# Reshaping a minibinder against a Bacillota transcriptional regulator

The binder covers a mixed surface on its target, a transcriptional regulator from Bacillota. One face of a target helix lies beside strands bearing aromatic side chains, forming a largely nonpolar patch with charged residues around its rim. The binder is a helical protein of 65 residues.

Target sequence: MLFSDITDCEMLVYRCIQEADNEIGLVGIMDELEKKYQKDWKRSTVCTFIAHLIEKGYVNGRREGRVFYYSSAINDKKFLEAQVKQFMNFWFDGSLEELVQYACLAKGISKKNAAEVVAAIKELEKK

Starting binder: SILDKFHDFLEENGFSDEEIELLMQAFAQYAKSGDEEALIAMLEEFNPREREDLLYFIRLAFEQQ

The predicted pose of the binder on its target:
Amino acid sequence: MLFSDITDCEMLVYRCIQEADNEIGLVGIMDELEKKYQKDWKRSTVCTFIAHLIEKGYVNGRREGRVFYYSSAINDKKFLEAQVKQFMNFWFDGSLEELVQYACLAKGISKKNAAEVVAAIKELEKK
Amino acid sequence: SILDKFHDFLEENGFSDEEIELLMQAFAQYAKSGDEEALIAMLEEFNPREREDLLYFIRLAFEQQ
């Protein structure tokens, strides 16, 4: 990904792990990749992506017998905030107003209502 | 990467899918933390020949760093 030290493929695997309600095993990750991202990667491929995420410090593995369960090893909220900040800086030159305007329009919010949201942000920024 | 080379080594030497996941994740953890004791303890679950081959690969990999 442009905004992290992990690849796009590794990001999809990380996303499956951090979105899990609890820990998730390899087969569960493969199922989520297929259902949510239409990736039918082989077990060996997903295993390698998980290993890279562990090495890079994004994922922890917990062993129970001969089965592994995976969970996020990072502060997921801070990682998300950093992704948004980098996206905003790259596409909108750090303009929060532009980011919000495009987010509103992308969500199908009317131009009029999007402008009201942007105006509220400008008011908060005056202080 | 060394993780990719280890994976190839494990496949070429006929380790099962379950064994490969076990070894890959333990090796990734060692690469992250440097905790050699945990990796060696896990290798004792393998027969002596497999253990020697695994130790040889791991030592060779870290000599090249």
């Amino acid at each position: 990904m442009l905004f992290s030290d992990i690849t796009d493929c590794e990001m999809l695997v990380y996303r499956c792990i951090q979105e899990a309600d609890n820990e998730i095993g390899l087969v569960g990750i493969m199922d989520e990749l297929e259902k949510k991202y239409q990736k039918d990667w082989k077990r060996s491929t997903v295993c390698t992506f998980i290993a890279h995420l562990i090495e890079k410090g994004y994922v922890n593995g917990r062993r129970e017998g001969r089965v592994f369960y995976y969970s996020s090893a990072i502060n997921d909220k801070k990682f998300l905030e950093a992704q948004v900040k980098q996206f905003m800086n790259f596409w909108f030159d750090g303009s929060l107003e532009e980011l919000v305007q495009y987010a509103c329009l992308a969500k199908g919010i009317s131009k009029k209502n999007a402008a009201e949201v942007v105006a509220a942000i400008k008011e908060l920024e005056k202080k | 990467s060394i993780l990719d080379k280890f994976h190839d080594f494990l496949e070429e030497n006929g380790f099962s899918d379950e064994e490969i996941e076990l070894l890959m994740q333990a090796f990734a953890q060692y690469a992250k933390s440097g905790d050699e004791e945990a990796l060696i303890a896990m290798l004792e679950e393998f027969n002596p020949r497999e253990r020697e081959d695994l130790l040889y690969f791991i030592r060779l990999a870290f000599e090249q760093q």

All structures and binding effects described here come from computation, not measurement. Each mutant is built on the current lead, the best design up to that point, and substitutions are always in the binder.

## E18->S, E21->Q, Q29->I and K32->Q

All four positions lie on binder helix 2. E18 rests on target R66, Q29 grazes target I54, and K32 meets target E55 and G57. E21 touches target L26 and C47, with a salt bridge to R43 and a hydrogen bond to Y70.

Predicted affinity after these substitutions stands far below that of the current lead, and no reliable bound arrangement emerges. Losing the E21 charge is a plausible cause, though its effect is not isolated.

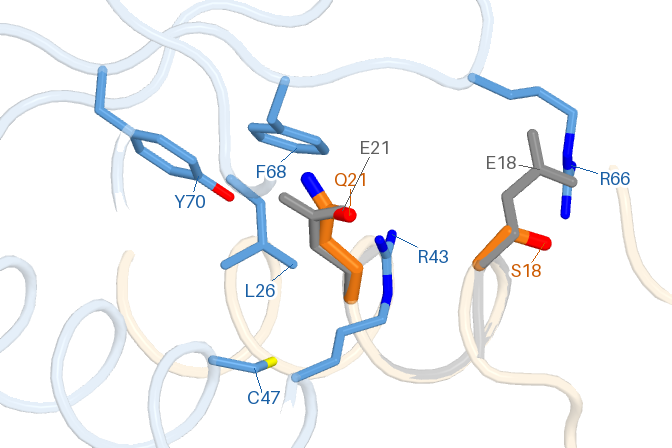
E21->Q and E18->S on the earlier pose near target R43, R66 and Y70, with old side chains gray, new ones orange and target residues blue. These views use one predicted model apiece and draw its polar contacts as dashes; a bond that most other predictions lack is treated as absent in the text.

## E11->R, A31->N, K32->E and E45->L

In the binder, E11 brushes target S44, A31 and K32 lie against target E55, and loop residue E45 forms salt bridges with target R63 and R66.

What follows for predicted binding is severe impairment, with the binder's placement left uncertain. Electrostatics may contribute: L45 cannot form salt bridges, and E32 would bring negative charge beside target E55.

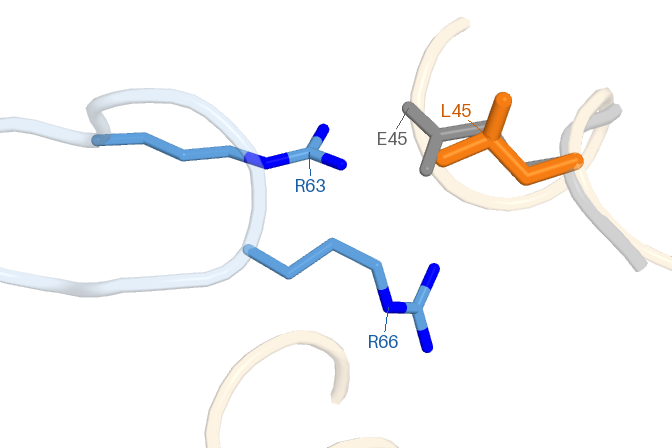
E45->L on the earlier pose, beside target R63 and R66.

## L3->S, D4->L, H7->S and A28->V

On binder helix 1, L3 contacts target A51, H52 and E55, D4 hydrogen-bonds to target H52, and H7 touches target S44. On helix 2, A28 sits against target A51 and I54.

Once these substitutions are in the sequence, expected affinity is much lower, and the complex is poorly defined. Stripping helix 1 of its contacts or crowding position 28 with a branched side chain could each be responsible.

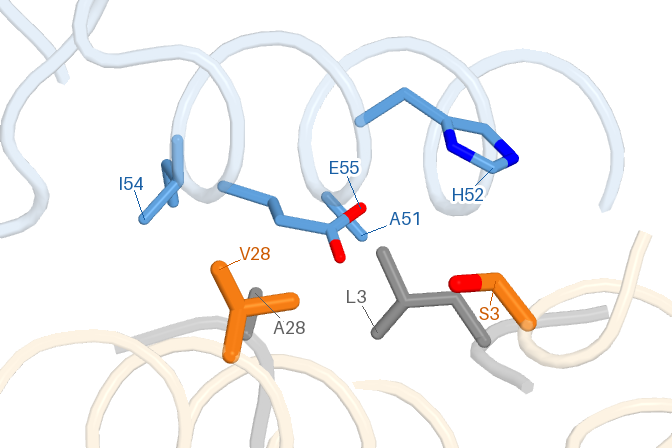
A28->V and L3->S on the earlier pose, with target A51, H52, I54 and E55.

## E11->Y and M24->L

Binder E11, on helix 1, only just reaches target S44, while M24, on helix 2, leans on target C47.

If this pair goes ahead, the current lead remains by far the better predicted binder. The mutant has no dependable pose. Branched leucine may fit less well than flexible methionine, but the bulky tyrosine is also a suspect.

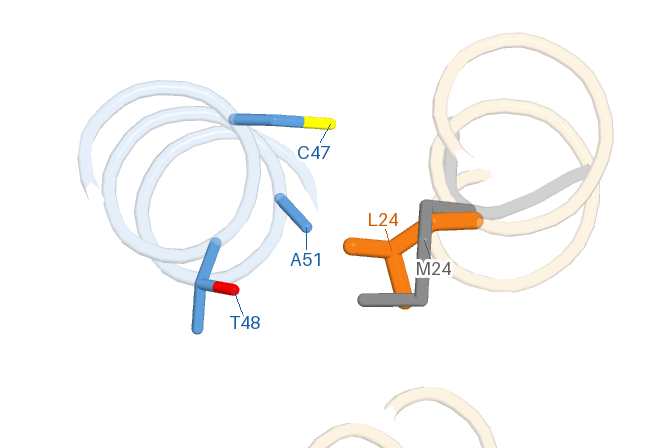
M24->L with target C47, T48 and A51.

## H7->E, Q25->M, A31->L and L54->V

Binder Q25, midway along helix 2, hydrogen-bonds to the backbone of target C47 and A51 and contacts target A51, I54, F68 and Y70. H7 touches target S44 and A31 touches target E55, while binder L54, on helix 4, has no lasting target contact.

With these four present, the binder's modelled hold loosens greatly. The pose shifts: M25 lies on target C47, I50, A51, F68 and Y70, and E7 pairs with target R43, but binder L3 loses its original contacts and L31 has no steady partner. The new contacts look reasonable and do not explain the loss.

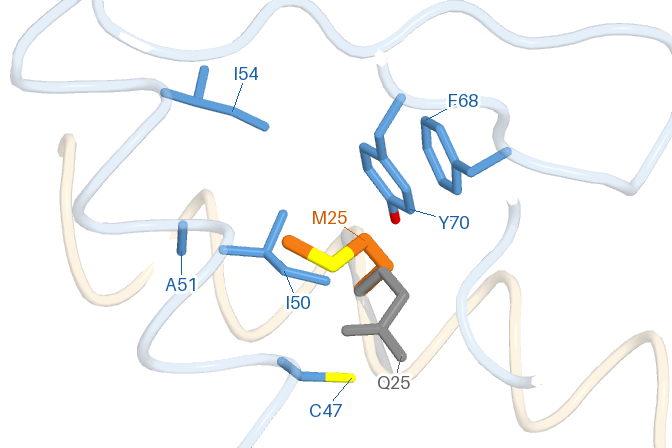
Q25->M with target C47, I50, A51, F68 and Y70, the old binder overlaid on the new pose.

## E45->I

This substitution changes only the binder loop glutamate that bridges target R63 and R66.

Computed affinity falls far below that of the current lead, with no trustworthy docking arrangement. The starting interface probably depends on this carboxylate, whose attraction to the arginines isoleucine cannot replace.

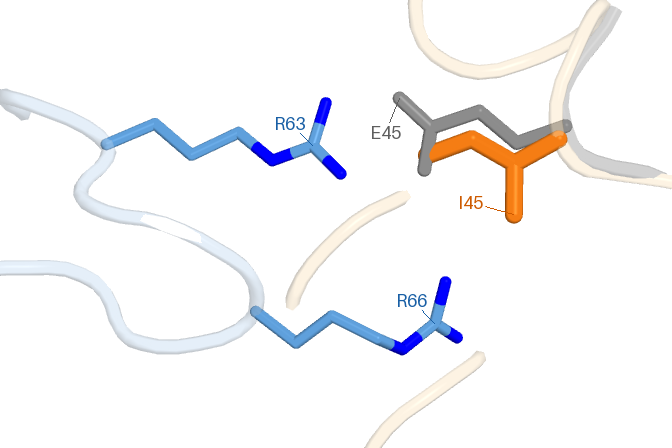
E45->I on the earlier pose, beside target R63 and R66.

## L3->R

Near the start of binder helix 1, L3 nestles against target A51, H52 and E55.

The predicted consequence is badly impaired binding, and the binder cannot be placed with confidence. Arginine might seem a partner for target E55, but in this pose the site appears to prefer leucine's compact nonpolar surface. The starting design remains the lead.

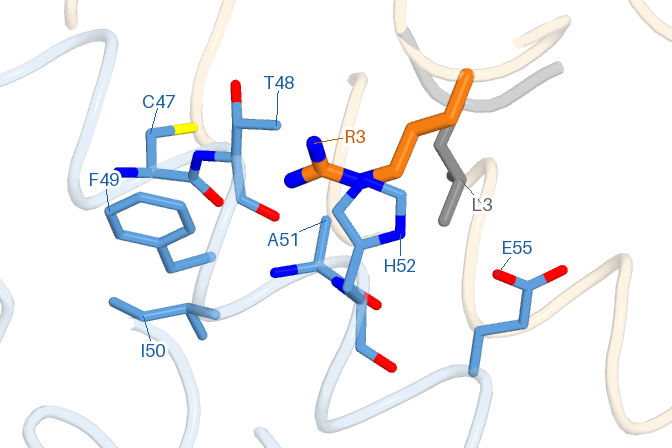
L3->R on the earlier pose, near target A51, H52 and E55.

## Q29->M and A31->R

On binder helix 2, Q29 makes glancing contact with target I54, and A31 rests against target E55.

Once both substitutions are in, predicted affinity is higher, and this mutant becomes the current lead. M29 packs against target I54 and F68, R31 adds a salt bridge to target E55, and binder Q25 now reaches target I50. Better nonpolar coverage and charge pairing probably help, though their shares cannot be separated.

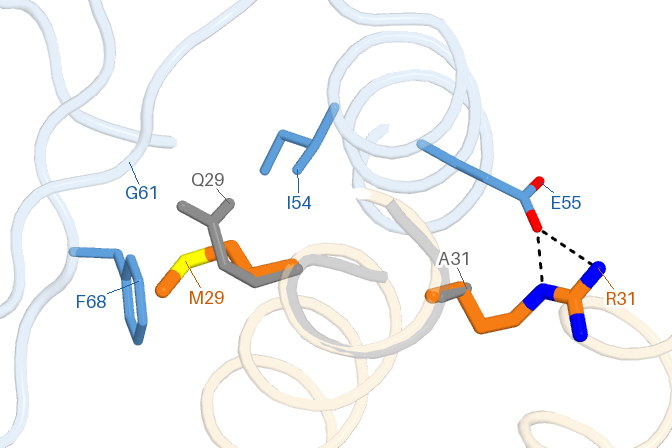
Q29->M and A31->R with target I54, E55 and F68.

## L22->Y

Binder L22, on helix 2, lies against target R63, R66 and F68.

If this substitution goes ahead, the current lead is expected to stay the better binder. Y22 keeps those neighbors and hydrogen-bonds to target R63. However, binder Q25 loses target I50 and its hydrogen bond to the A51 backbone, and binder M29 loses target I54. In this setting, accommodating the ring seems to cost more than the new bond repays.

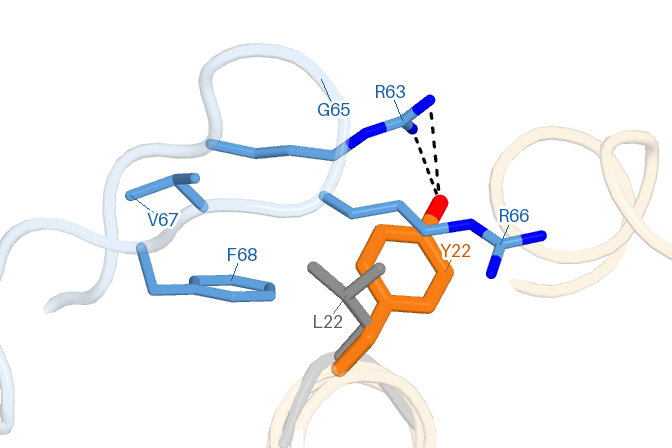
L22->Y with target R63, R66 and F68.

## L22->Y, Q25->M, K32->V and A41->E

Binder L22 meets target R63, R66 and F68, Q25 hydrogen-bonds to the target helix backbone within the nonpolar patch, and K32 touches target E55 and G57. A41, on helix 3, has no steady target partner.

With all four present, the predicted hold tightens, and they are carried forward. In a shifted pose, M25 covers target C47, I50, A51, F68 and Y70, while V32 takes over target A51, H52 and E55 from binder L3. Y22 keeps leucine's neighbors, and E41 skims target R63. Binder D4 and E19 gain salt bridges to target K42 and R66, respectively.

Y22 and M25 have each appeared in a rejected mutant, so the gain probably depends on the combination, perhaps because V32 fills the site L3 vacates.

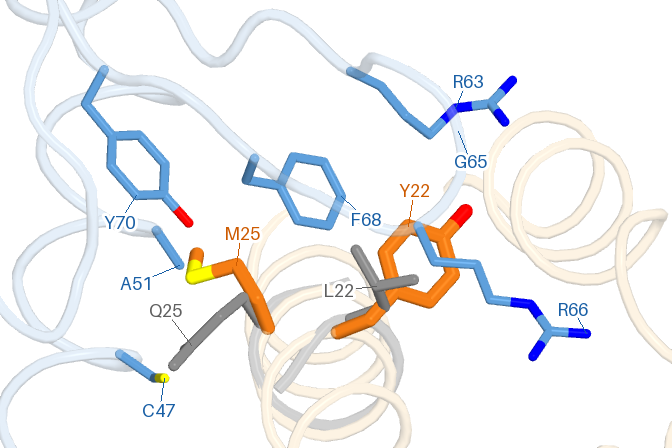
Q25->M and L22->Y with target C47, A51, R63, R66, F68 and Y70, the old binder overlaid on the new pose.

## E18->V, E19->D, M25->Q and E45->Y

Binder E18 grazes target R66, E19 forms a salt bridge with it, and M25 occupies the nonpolar patch. E45 lies on target G65 and R66, with a backbone hydrogen bond to the latter.

Modelled affinity ends up far below that of the current lead. D19 keeps the bridge and Q25 hydrogen-bonds to target Y70, but Q25 misses target I50 and A51, and Y45 lacks the backbone bond. The pose shifts, returning binder L3 to its old site. Thinner packing at the center is one likely cost.

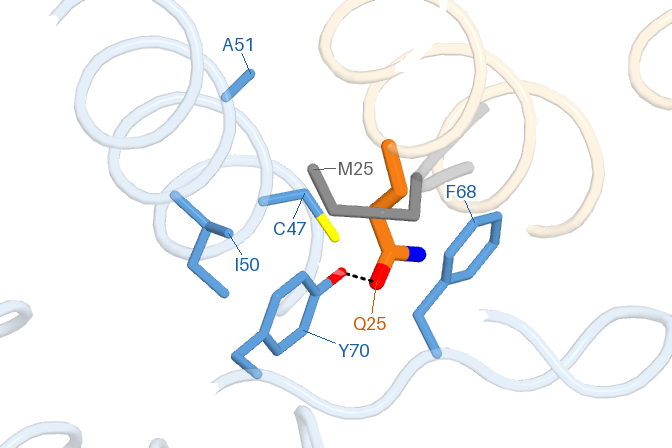
M25->Q with target C47, I50, A51, F68 and Y70.

## Y22->W, V32->I, E41->Q and E45->Y

Binder Y22 contacts target R63, R66 and F68, and V32 covers target A51, H52 and E55. E41 brushes target R63, while E45 holds the target loop at G65 and R66.

What follows is a large predicted loss of binding. W22 retains its neighbors, but I32 moves to target I54 and E55, Q41 loses contact, and Y45 scarcely reaches the target. The salt bridges from binder D4 and E19 disappear. The larger side chains may together push the binder out of register.

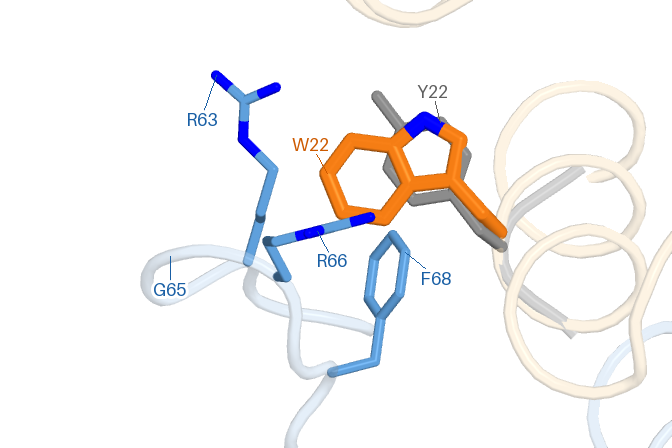
Y22->W with target R63, R66 and F68, the old binder overlaid on the new pose.

## M29->I, E41->S, M42->D and F46->E

Binder M29 and M42, from helices 2 and 3, both press on target F68. E41 lightly touches target R63, and loop residue F46 lies against target R66.

With these in the sequence, expected affinity is much lower. I29 contacts target I54, G61 and F68, D42 pairs with target R63, and E46 with target R63 and R66. Yet the pose shifts, and binder D4 and E19 lose their bridges. The new ion pairs apparently fail to compensate for these and for the lost nonpolar packing.

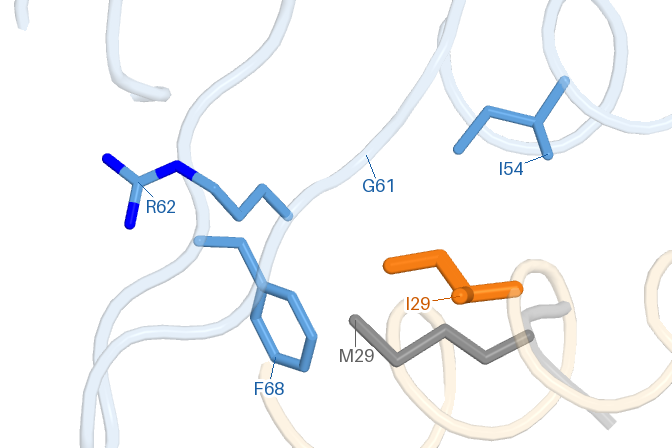
M29->I with target I54, G61 and F68, the old binder overlaid on the new pose.

## H7->E

In the current lead, H7 on binder helix 1 makes only faint contact with target R43.

With this substitution, the current lead is predicted to be outperformed, so E7 is kept. It forms a salt bridge with target R43, and binder D17 gains one too. Charge complementarity is the likely reason. The same substitution appears in an earlier rejected group, showing that a group's result need not apply to each member.

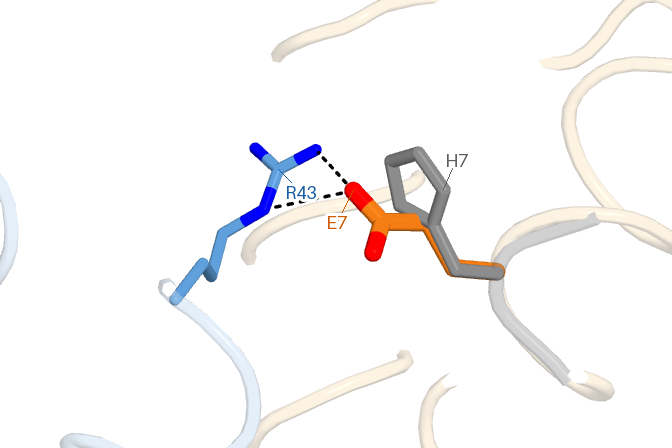
H7->E with target R43.

## K5->R, F6->N, M29->K and L54->V

Binder M29 rests on target F68. Binder K5 and F6, on helix 1, and L54, on helix 4, make no sustained target contact.

With these changes present, the computed hold loosens sharply. K29 merely skims target A51, I54 and F68, and binder M42 also loses that phenylalanine. Lysine's charge probably suits this patch poorly, although the substitutions at 6 and 54 could also disturb the binder's own fold.

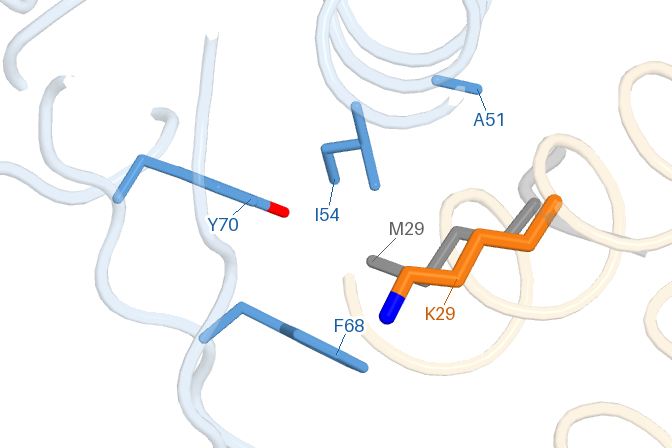
M29->K with target A51, I54, F68 and Y70.

## E18->D, E19->P, E21->M and F46->W

On binder helix 2, E18 grazes target R66 and V67, E19 bridges to target R66, and E21 touches target L26. Loop residue F46 lies on target R66.

Predicted affinity stands far below that of the current lead, and no convincing pose emerges. Proline removes a salt bridge and may distort the helix, but any of the four could contribute.

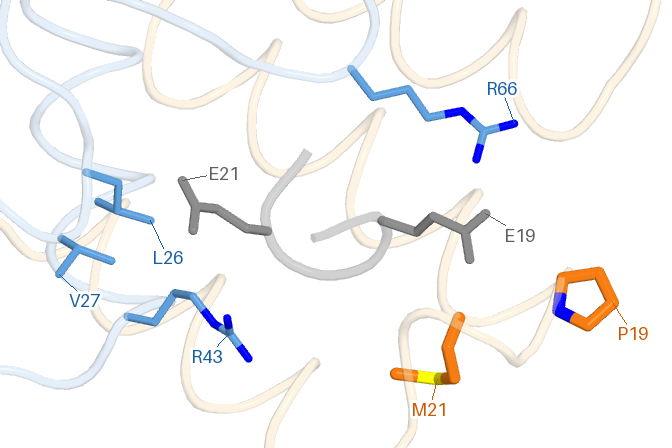
E21->M and E19->P on the earlier pose, with target L26, V27, R43 and R66.

## The resulting design

The best design overall is the lead produced by H7->E alone, which also carries L22->Y, Q25->M, Q29->M, A31->R, K32->V and A41->E. It is predicted to bind far better than the start, with a confidently modelled interface.

Final binder: SILDKFEDFLEENGFSDEEIEYLMMAFAMYRVSGDEEALIEMLEEFNPREREDLLYFIRLAFEQQ

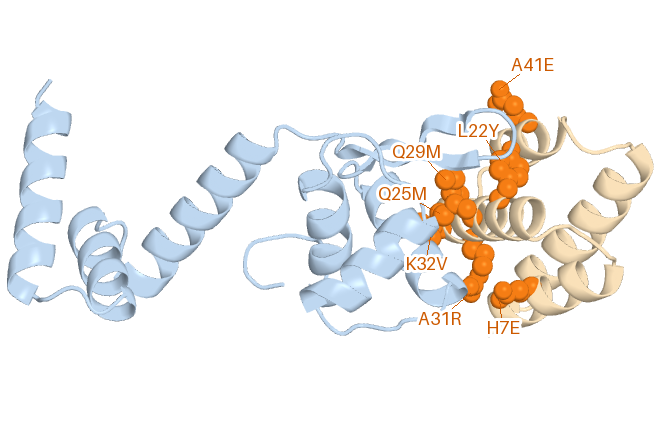
The final complex, with the target pale blue, the binder pale orange and side chains that differ from the start as orange spheres.

## What this target wants from a binder

The predictions favor a nonpolar center on binder helix 2. Flexible M25 spans target C47, I50, A51, F68 and Y70, M29 joins M42 from helix 3 on target F68, and compact V32 covers target A51, H52 and E55. Tyrosine at binder position 22 fits against target R63, R66 and F68, but is favored only alongside its companion substitutions.

Around the rim, they favor acidic binder residues facing basic target ones: D4 with K42, E7 and D17 with R43, and E19 with R66. Binder E45 and F46 secure the target loop, and every mutant replacing either fares much worse. R31 and E41 are carried along without being among the final steady contacts.

The models argue against replacing E45 with a hydrophobic residue or L3 with arginine in the starting pose. More tentatively, because the evidence comes from grouped substitutions, they discourage charge at binder positions 29, 42 and 46, loss of the acid at 21, proline at 19, and further bulk at 22 and 32. An added hydrogen bond or salt bridge is best judged by what happens to the packing around it.